User: What surface does this minibinder cover on its target, a DUF1819 family protein from Synergistaceae?

Target: MPKTDYSARMVSKPFWFIEFKKVMMLLDKSVNYDEIKRISLEENLFGVPKIYRAKEIYNTVSRRAKSLDRRTINLFCSTDLSSSKALALLAVMKTDRLFFEFMYEVYREKIILGDEILDESDINIYMKNKQSQSDKVASWEDCTIKKLVNSYFNFLSDSGFILREGKVNKITPPILANEVEQHLLGLGMKNYLQAITGAR

Starting binder: QEVEIDDDTFQDMLDELADLLQSLAKKNPKARKNIIALYASLLGQPEEDFKGFFETEDIPFDLEVFSEAEVQRIYQLVKQYQ

The two are predicted to dock like this:
Amino acid sequence: MPKTDYSARMVSKPFWFIEFKKVMMLLDKSVNYDEIKRISLEENLFGVPKIYRAKEIYNTVSRRAKSLDRRTINLFCSTDLSSSKALALLAVMKTDRLFFEFMYEVYREKIILGDEILDESDINIYMKNKQSQSDKVASWEDCTIKKLVNSYFNFLSDSGFILREGKVNKITPPILANEVEQHLLGLGMKNYLQAITGAR
Amino acid sequence: QEVEIDDDTFQDMLDELADLLQSLAKKNPKARKNIIALYASLLGQPEEDFKGFFETEDIPFDLEVFSEAEVQRIYQLVKQYQ
Repeated sequence: MPKTDYSARMVSKPFWFIEFKKVMMLLDKSVNYDEIKRISLEENLFGVPKIYRAKEIYNTVSRRAKSLDRRTINLFCSTDLSSSKALALLAVMKTDRLFFEFMYEVYREKIILGDEILDESDINIYMKNKQSQSDKVASWEDCTIKKLVNSYFNFLSDSGFILREGKVNKITPPILANEVEQHLLGLGMKNYLQAITGAR
Repeated sequence: QEVEIDDDTFQDMLDELADLLQSLAKKNPKARKNIIALYASLLGQPEEDFKGFFETEDIPFDLEVFSEAEVQRIYQLVKQYQ
């Protein structure tokens, strides 16, 4: 199965949990994507001042939602906040290969080793390794890499996967609701669960 | 109209375009001015709204605002400088 190539475009996108939740709630009520798009653009679902901003948000969060099966969408809407944020980050991992591999290779490894701190150097080393493995990543400028590092911290903080205390980023992996964990195991999404929970 | 390209192919096109725009806008002030004008025209906004994206040394990678047809028009502009 061919792999999606690496992308740097996360640098321009927030986590957008609230906006993602609004789309997920409509999907849970069986509103189709065309109608959700209409609501987003014509009824200002996301509460933004410019229609092209609504279009940006819809396109991004709908792509993330489309990575999830129907049962996962239903669970997102019925579960606790911590689990729902973890499912939103799961959707980001499913739509951004570089970020998924960071979670699996770096974030998960920190948990396994009992390291409680995620440093900027951990992400910089990760990026340097990917530059040696991929001509596409090697072609990105240093400013792009720096913005990606910052984006990773922002996504992890907004999802509750780290707690920022001054200049220290403490690793705070979520405890998933049992129903959510069991469903993801049943889908064969073990690697994503390992990335989220640090499980071996 | 035509058969829609799949999402993975479209994402690859957006990634390529983002890289080209970043390089071109940094190196060529005329190109930067024309890119700002095209963004403003496509999105129906004043040019001033987009100058901030190009006045730093970086171009935002958020091309998700554009349709496939709009992306192709941005491609055509960029190709004039290749």

Expert: A largely helical patch rich in positive charge, including target R9, K13, R63 and K147, with Y52 offering an aromatic face. The binder meets it mainly through its first helix and a long loop. Every structure and binding outcome here is computed, not measured. Each trial is compared with the reference, the best design so far.

User: Binder D7 and D58 form salt bridges with target R63 and K147, while D8 grazes target T4. Do D to S at position 7, D to E at 8 and D to N at 58 make the binder stickier?

Expert: No, it is predicted to be far less sticky, with no reliable placement on the target. Losing two salt bridges may explain this, though the mutations cannot be separated.

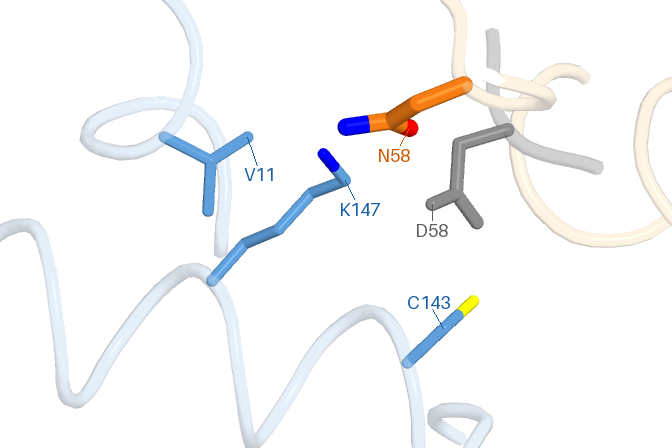
D to N at position 58 near target V11, C143 and K147, with the old side chain gray, the new one orange and target residues blue. Here and below, any dashes link polar atoms that lie close in one sampled model; the text goes by what most predictions agree on, which may be fewer bonds.

User: Imagine D to H at position 7, K to R at 26 and F to Y at 61. The old residues pair with target R63, pair with E141 and brush S12, respectively. How would affinity compare?

Expert: Predicted affinity is much lower, and the binding geometry is uncertain. The acid facing target R63 is gone again, but either accompanying mutation could be responsible.

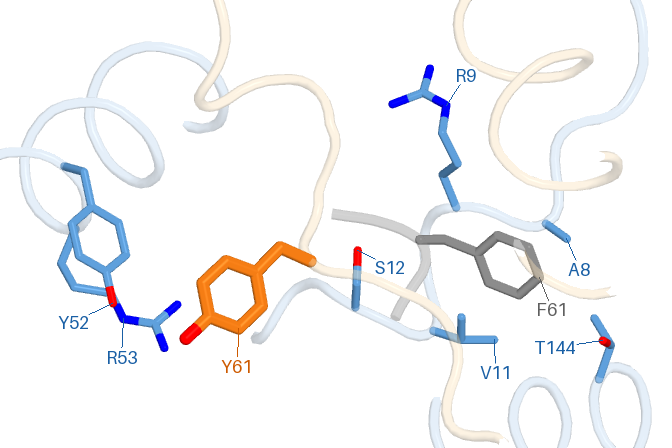
F to Y at position 61, overlaid on the earlier pose, near target S12, Y52 and R53.

User: True or false: D to G at position 58, replacing the loop residue paired with target K147, changes binding very little.

Expert: False; predicted binding improves, and this becomes the reference. Binder G58 only skims target C143 and T144, but neighboring I59 now rests against target A8. Glycine's flexibility may let the loop settle better, outweighing the lost salt bridge.

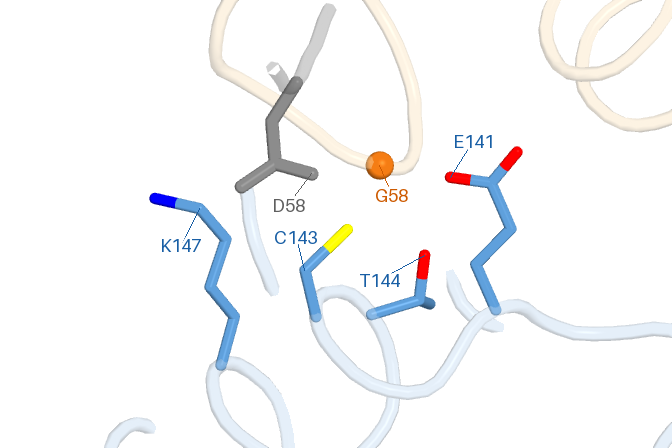
D to G at position 58 beside target C143, T144 and K147.

User: Does G to N at position 58, where glycine skims target C143 and T144, leave affinity intact?

Expert: No, predicted affinity drops. Binder N58 reaches target K147, but I59 leaves target A8 and D62 stops packing against target K13. A side chain here seems to cost contacts elsewhere along the loop.

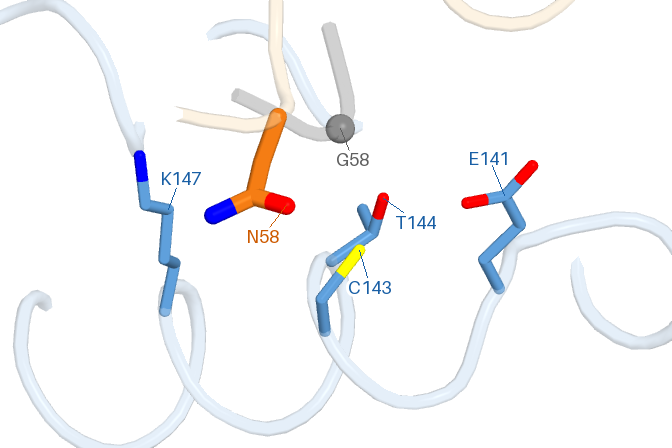
G to N at position 58 beside target C143, T144 and K147.

User: Binder F61 lightly touches target Y52 and R53, while E64 bridges to R9 and K13 and contacts N59. Do F to Y at position 61 and E to L at 64 make it stickier?

Expert: No, the prediction is far weaker binding without a dependable pose. Leucine cannot replace those charge pairs, although Y61 has now appeared in two poor variants and may contribute.

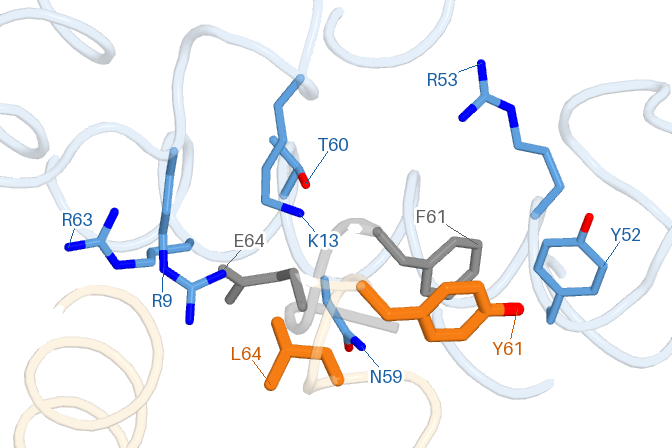
E to L at position 64 and F to Y at 61 near target R9, K13, Y52 and N59.

User: Consider Q to N at position 22, G to D at 58 and I to D at 59. Binder Q22 hydrogen-bonds to target E141 and T144, G58 skims C143 and T144, and I59 touches A8. How would affinity compare?

Expert: It is predicted to fall sharply, with no trustworthy pose. Plausibly, asparagine is too short, the loop loses flexibility, or a charge sits poorly against target A8.

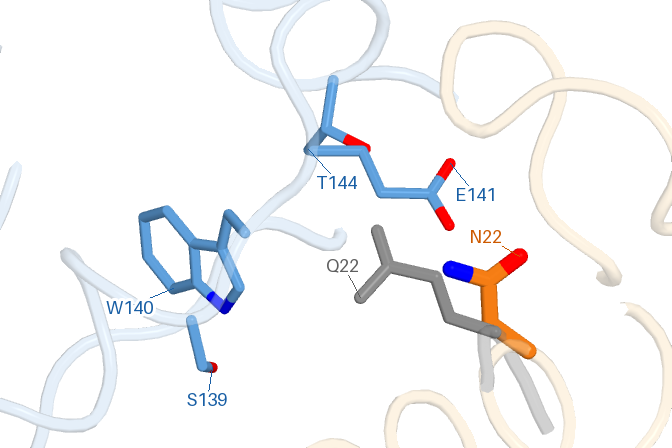
Q to N at position 22, overlaid on the earlier pose, near target E141 and T144.

User: Binder Q11 hydrogen-bonds to target R9 and leans on R63, while G58 skims C143 and T144. True or false: Q to M at position 11 with G to E at 58 changes little.

Expert: False; predicted binding deteriorates greatly, and no clear pose emerges. Methionine cannot keep that hydrogen bond, and the loop again loses its glycine. Either could matter.

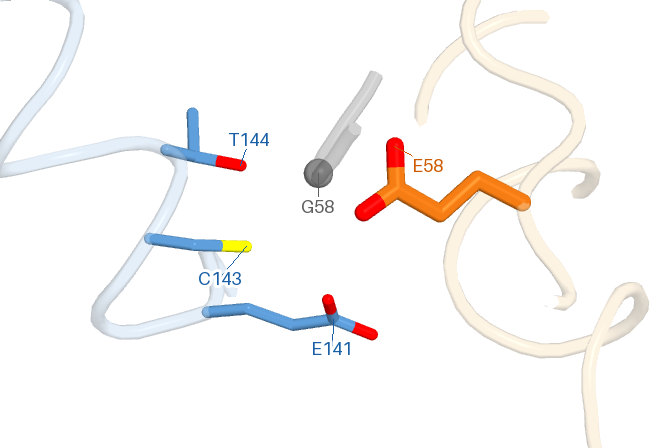
G to E at position 58, overlaid on the earlier pose, near target E141, C143 and T144.

User: Binder D15 hydrogen-bonds to target S7 and pairs with R9 and K136. Does D to Y at position 15 leave affinity intact?

Expert: No, predicted affinity plunges, and the binder finds no convincing position. The large ring may not fit this polar spot.

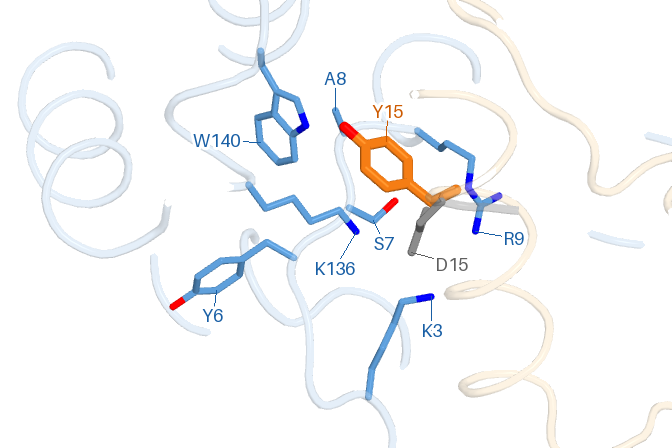
D to Y at position 15, overlaid on the earlier pose, near target S7, R9 and K136.

User: Binder A18 touches target R9, while K27 has no stable contact. Do A to F at position 18 and K to N at 27 make it stickier?

Expert: Yes, it is predicted to be stickier, and both mutations enter the reference. Binder F18 spreads over target A8, R9, V11 and T144, and D19 gains a salt bridge with target K136. N27 stays off the interface, so added nonpolar packing is the likelier cause, though it is not tested alone.

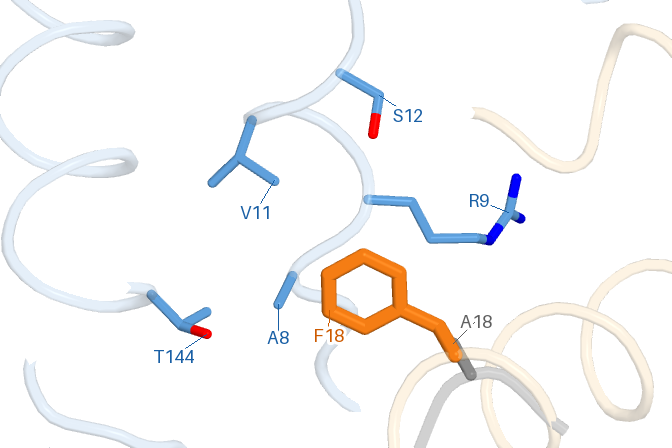
A to F at position 18 against target A8, R9, V11 and T144.

User: Picture Q to M at position 22, F to M at 53 and F to L at 61. Binder Q22 contacts target W140, E141 and T144, F53 grazes R53, and F61 lies against Y52 and R53. How would affinity compare?

Expert: Predicted affinity is higher, so all three carry forward. Binder M22 packs against target K147, M53 grazes that lysine, and L61 keeps Y52. Binder D19 now meets target W140 instead of K136, and S23 hydrogen-bonds to target E141. Helix 1 may sit better, but no single mutation can take the credit.

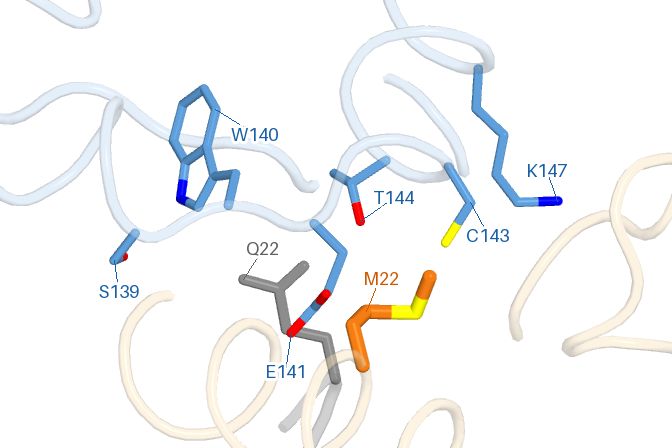
Q to M at position 22 near target W140, E141, T144 and K147.

User: Binder D62 pairs with target R9 and K13, and E64 with K13 and R63. True or false: D to A at position 62 with E to T at 64 changes little.

Expert: False; modelled binding is far worse, with no credible pose. Removing both acids probably leaves this basic cluster short of partners.

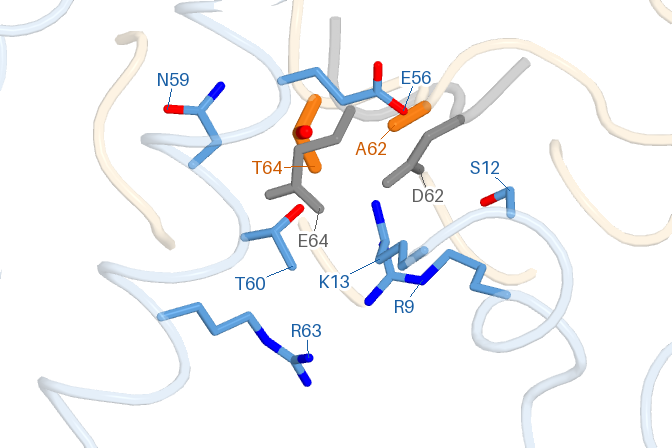
D to A at position 62 and E to T at 64 near target R9, K13 and R63.

User: Binder Q11 contacts target R9 and R63, and L43 rests on Y52. Do Q to E at position 11 and L to Y at 43 leave affinity intact?

Expert: No, predicted affinity drops steeply. Binder E11 forms a salt bridge with target R9 and Y43 keeps Y52, but D7, D19 and S23 all lose contacts. The new charge pair apparently cannot offset a loosened helix 1.

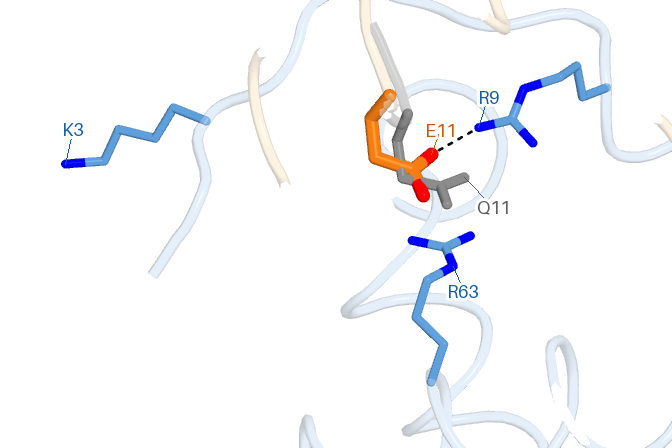
Q to E at position 11 near target K3, R9 and R63.

User: Binder K26 pairs with target E141, Q45 contacts K50 and Y52, and P60 contacts V11, S12 and K147. Do K to Q at position 26, Q to G at 45 and P to E at 60 make it stickier?

Expert: No, it is predicted to be less sticky. Binder Q26 touches target E141 without a salt bridge, and G45 loses contact. E60 pairs with target K147, but seemingly does not make up for those losses or for proline's rigidity.

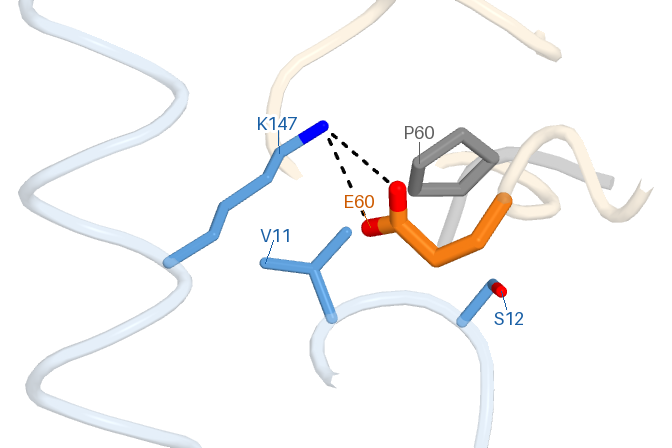
P to E at position 60 beside target V11, S12 and K147.

User: Imagine D to G at position 15 and K to N at 26, where D15 holds target S7 and R9, and K26 pairs with E141. How would affinity compare?

Expert: Predicted affinity is comparable, and the reference stays. Binder G15 makes only faint contact and N26 hydrogen-bonds to target E141. Binder M22 and S23 lose contacts, while D8 and D12 reach target T4, perhaps compensating. This suggests that tyrosine's trouble at 15 is bulk more than lost charge.

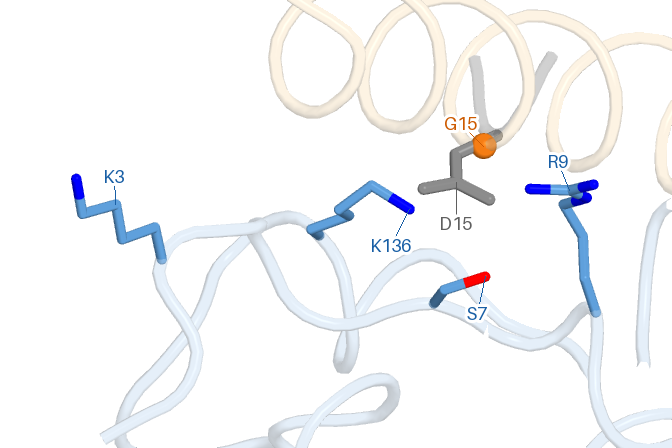
D to G at position 15 near target S7, R9 and K136.

User: Binder F18 covers target A8, R9 and V11, F50 touches Y52, and D62 pairs with R9 and K13. True or false: F to M at position 18, F to W at 50 and D to V at 62 change little.

Expert: False; predicted binding deteriorates greatly, and the binder shifts. Its M18 keeps only target V11, W50 stays on Y52, and V62 loses contact. Weakening two likely anchors around target R9 may explain the movement.

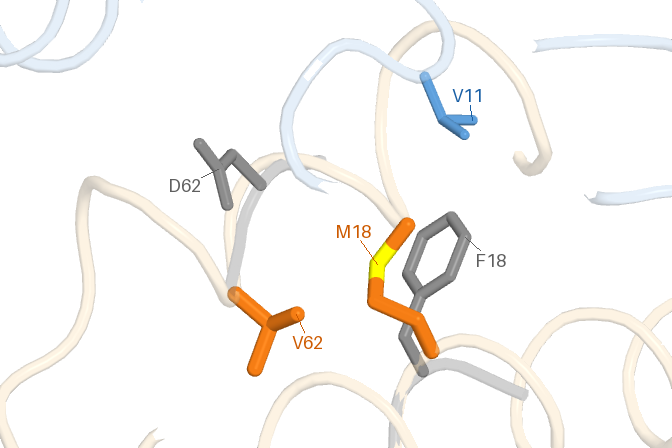
D to V at position 62 and F to M at 18 with target V11, the old binder overlaid on the new pose.

User: Binder D7 pairs with target R63, Q11 contacts R9 and R63, and S23 hydrogen-bonds to E141. Do D to E at position 7, Q to Y at 11 and S to E at 23 leave affinity intact?

Expert: No, predicted affinity drops. Binder E7 and E64 both lose target R63, Y11 keeps R63 but not the R9 hydrogen bond, and E23 probably repels target E141. Keeping a negative charge at 7 does not guarantee its salt bridge.

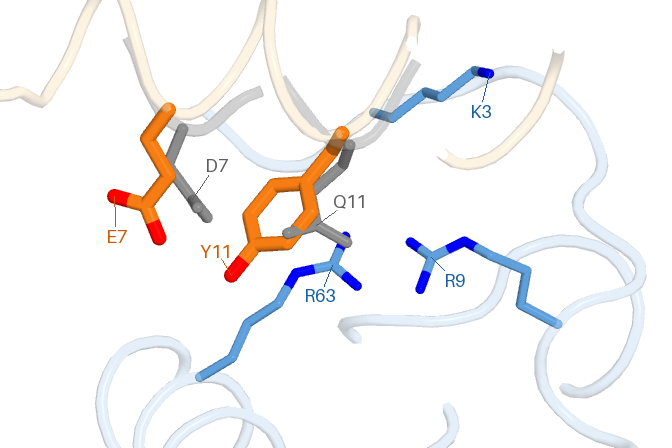
Q to Y at position 11 and D to E at 7 near target K3, R9 and R63.

User: Which design is best overall, and what does this target want?

Expert: The best carries G58, F18, N27, M22, M53 and L61. It is predicted to bind far better than the start, with a confidently modelled interface.

Final binder: QEVEIDDDTFQDMLDELFDLLMSLAKNNPKARKNIIALYASLLGQPEEDFKGMFETEGIPLDLEVFSEAEVQRIYQLVKQYQ

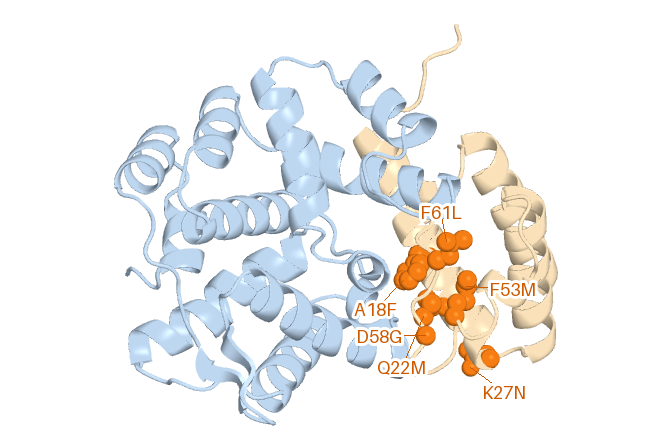
The final complex, with the target pale blue, the binder pale orange and the changed side chains as orange spheres.

The predictions favor acids at binder positions 7, 62 and 64 facing target R9, K13 and R63, and a neutral hydrogen-bonding glutamine at 11. They favor a large nonpolar ring at 18 over target A8 and V11, methionine at 22 against K147, and L43, Q45, F50 and L61 around Y52. Most of this evidence comes from combined mutations; the preference for glycine at 58 is isolated directly.

They argue against a bulky ring at binder position 15, stripping the loop's acids at 62 and 64, and placing an acid at 23 beside target E141. Even on this basic surface, an extra salt bridge appears unhelpful when neighboring contacts are lost.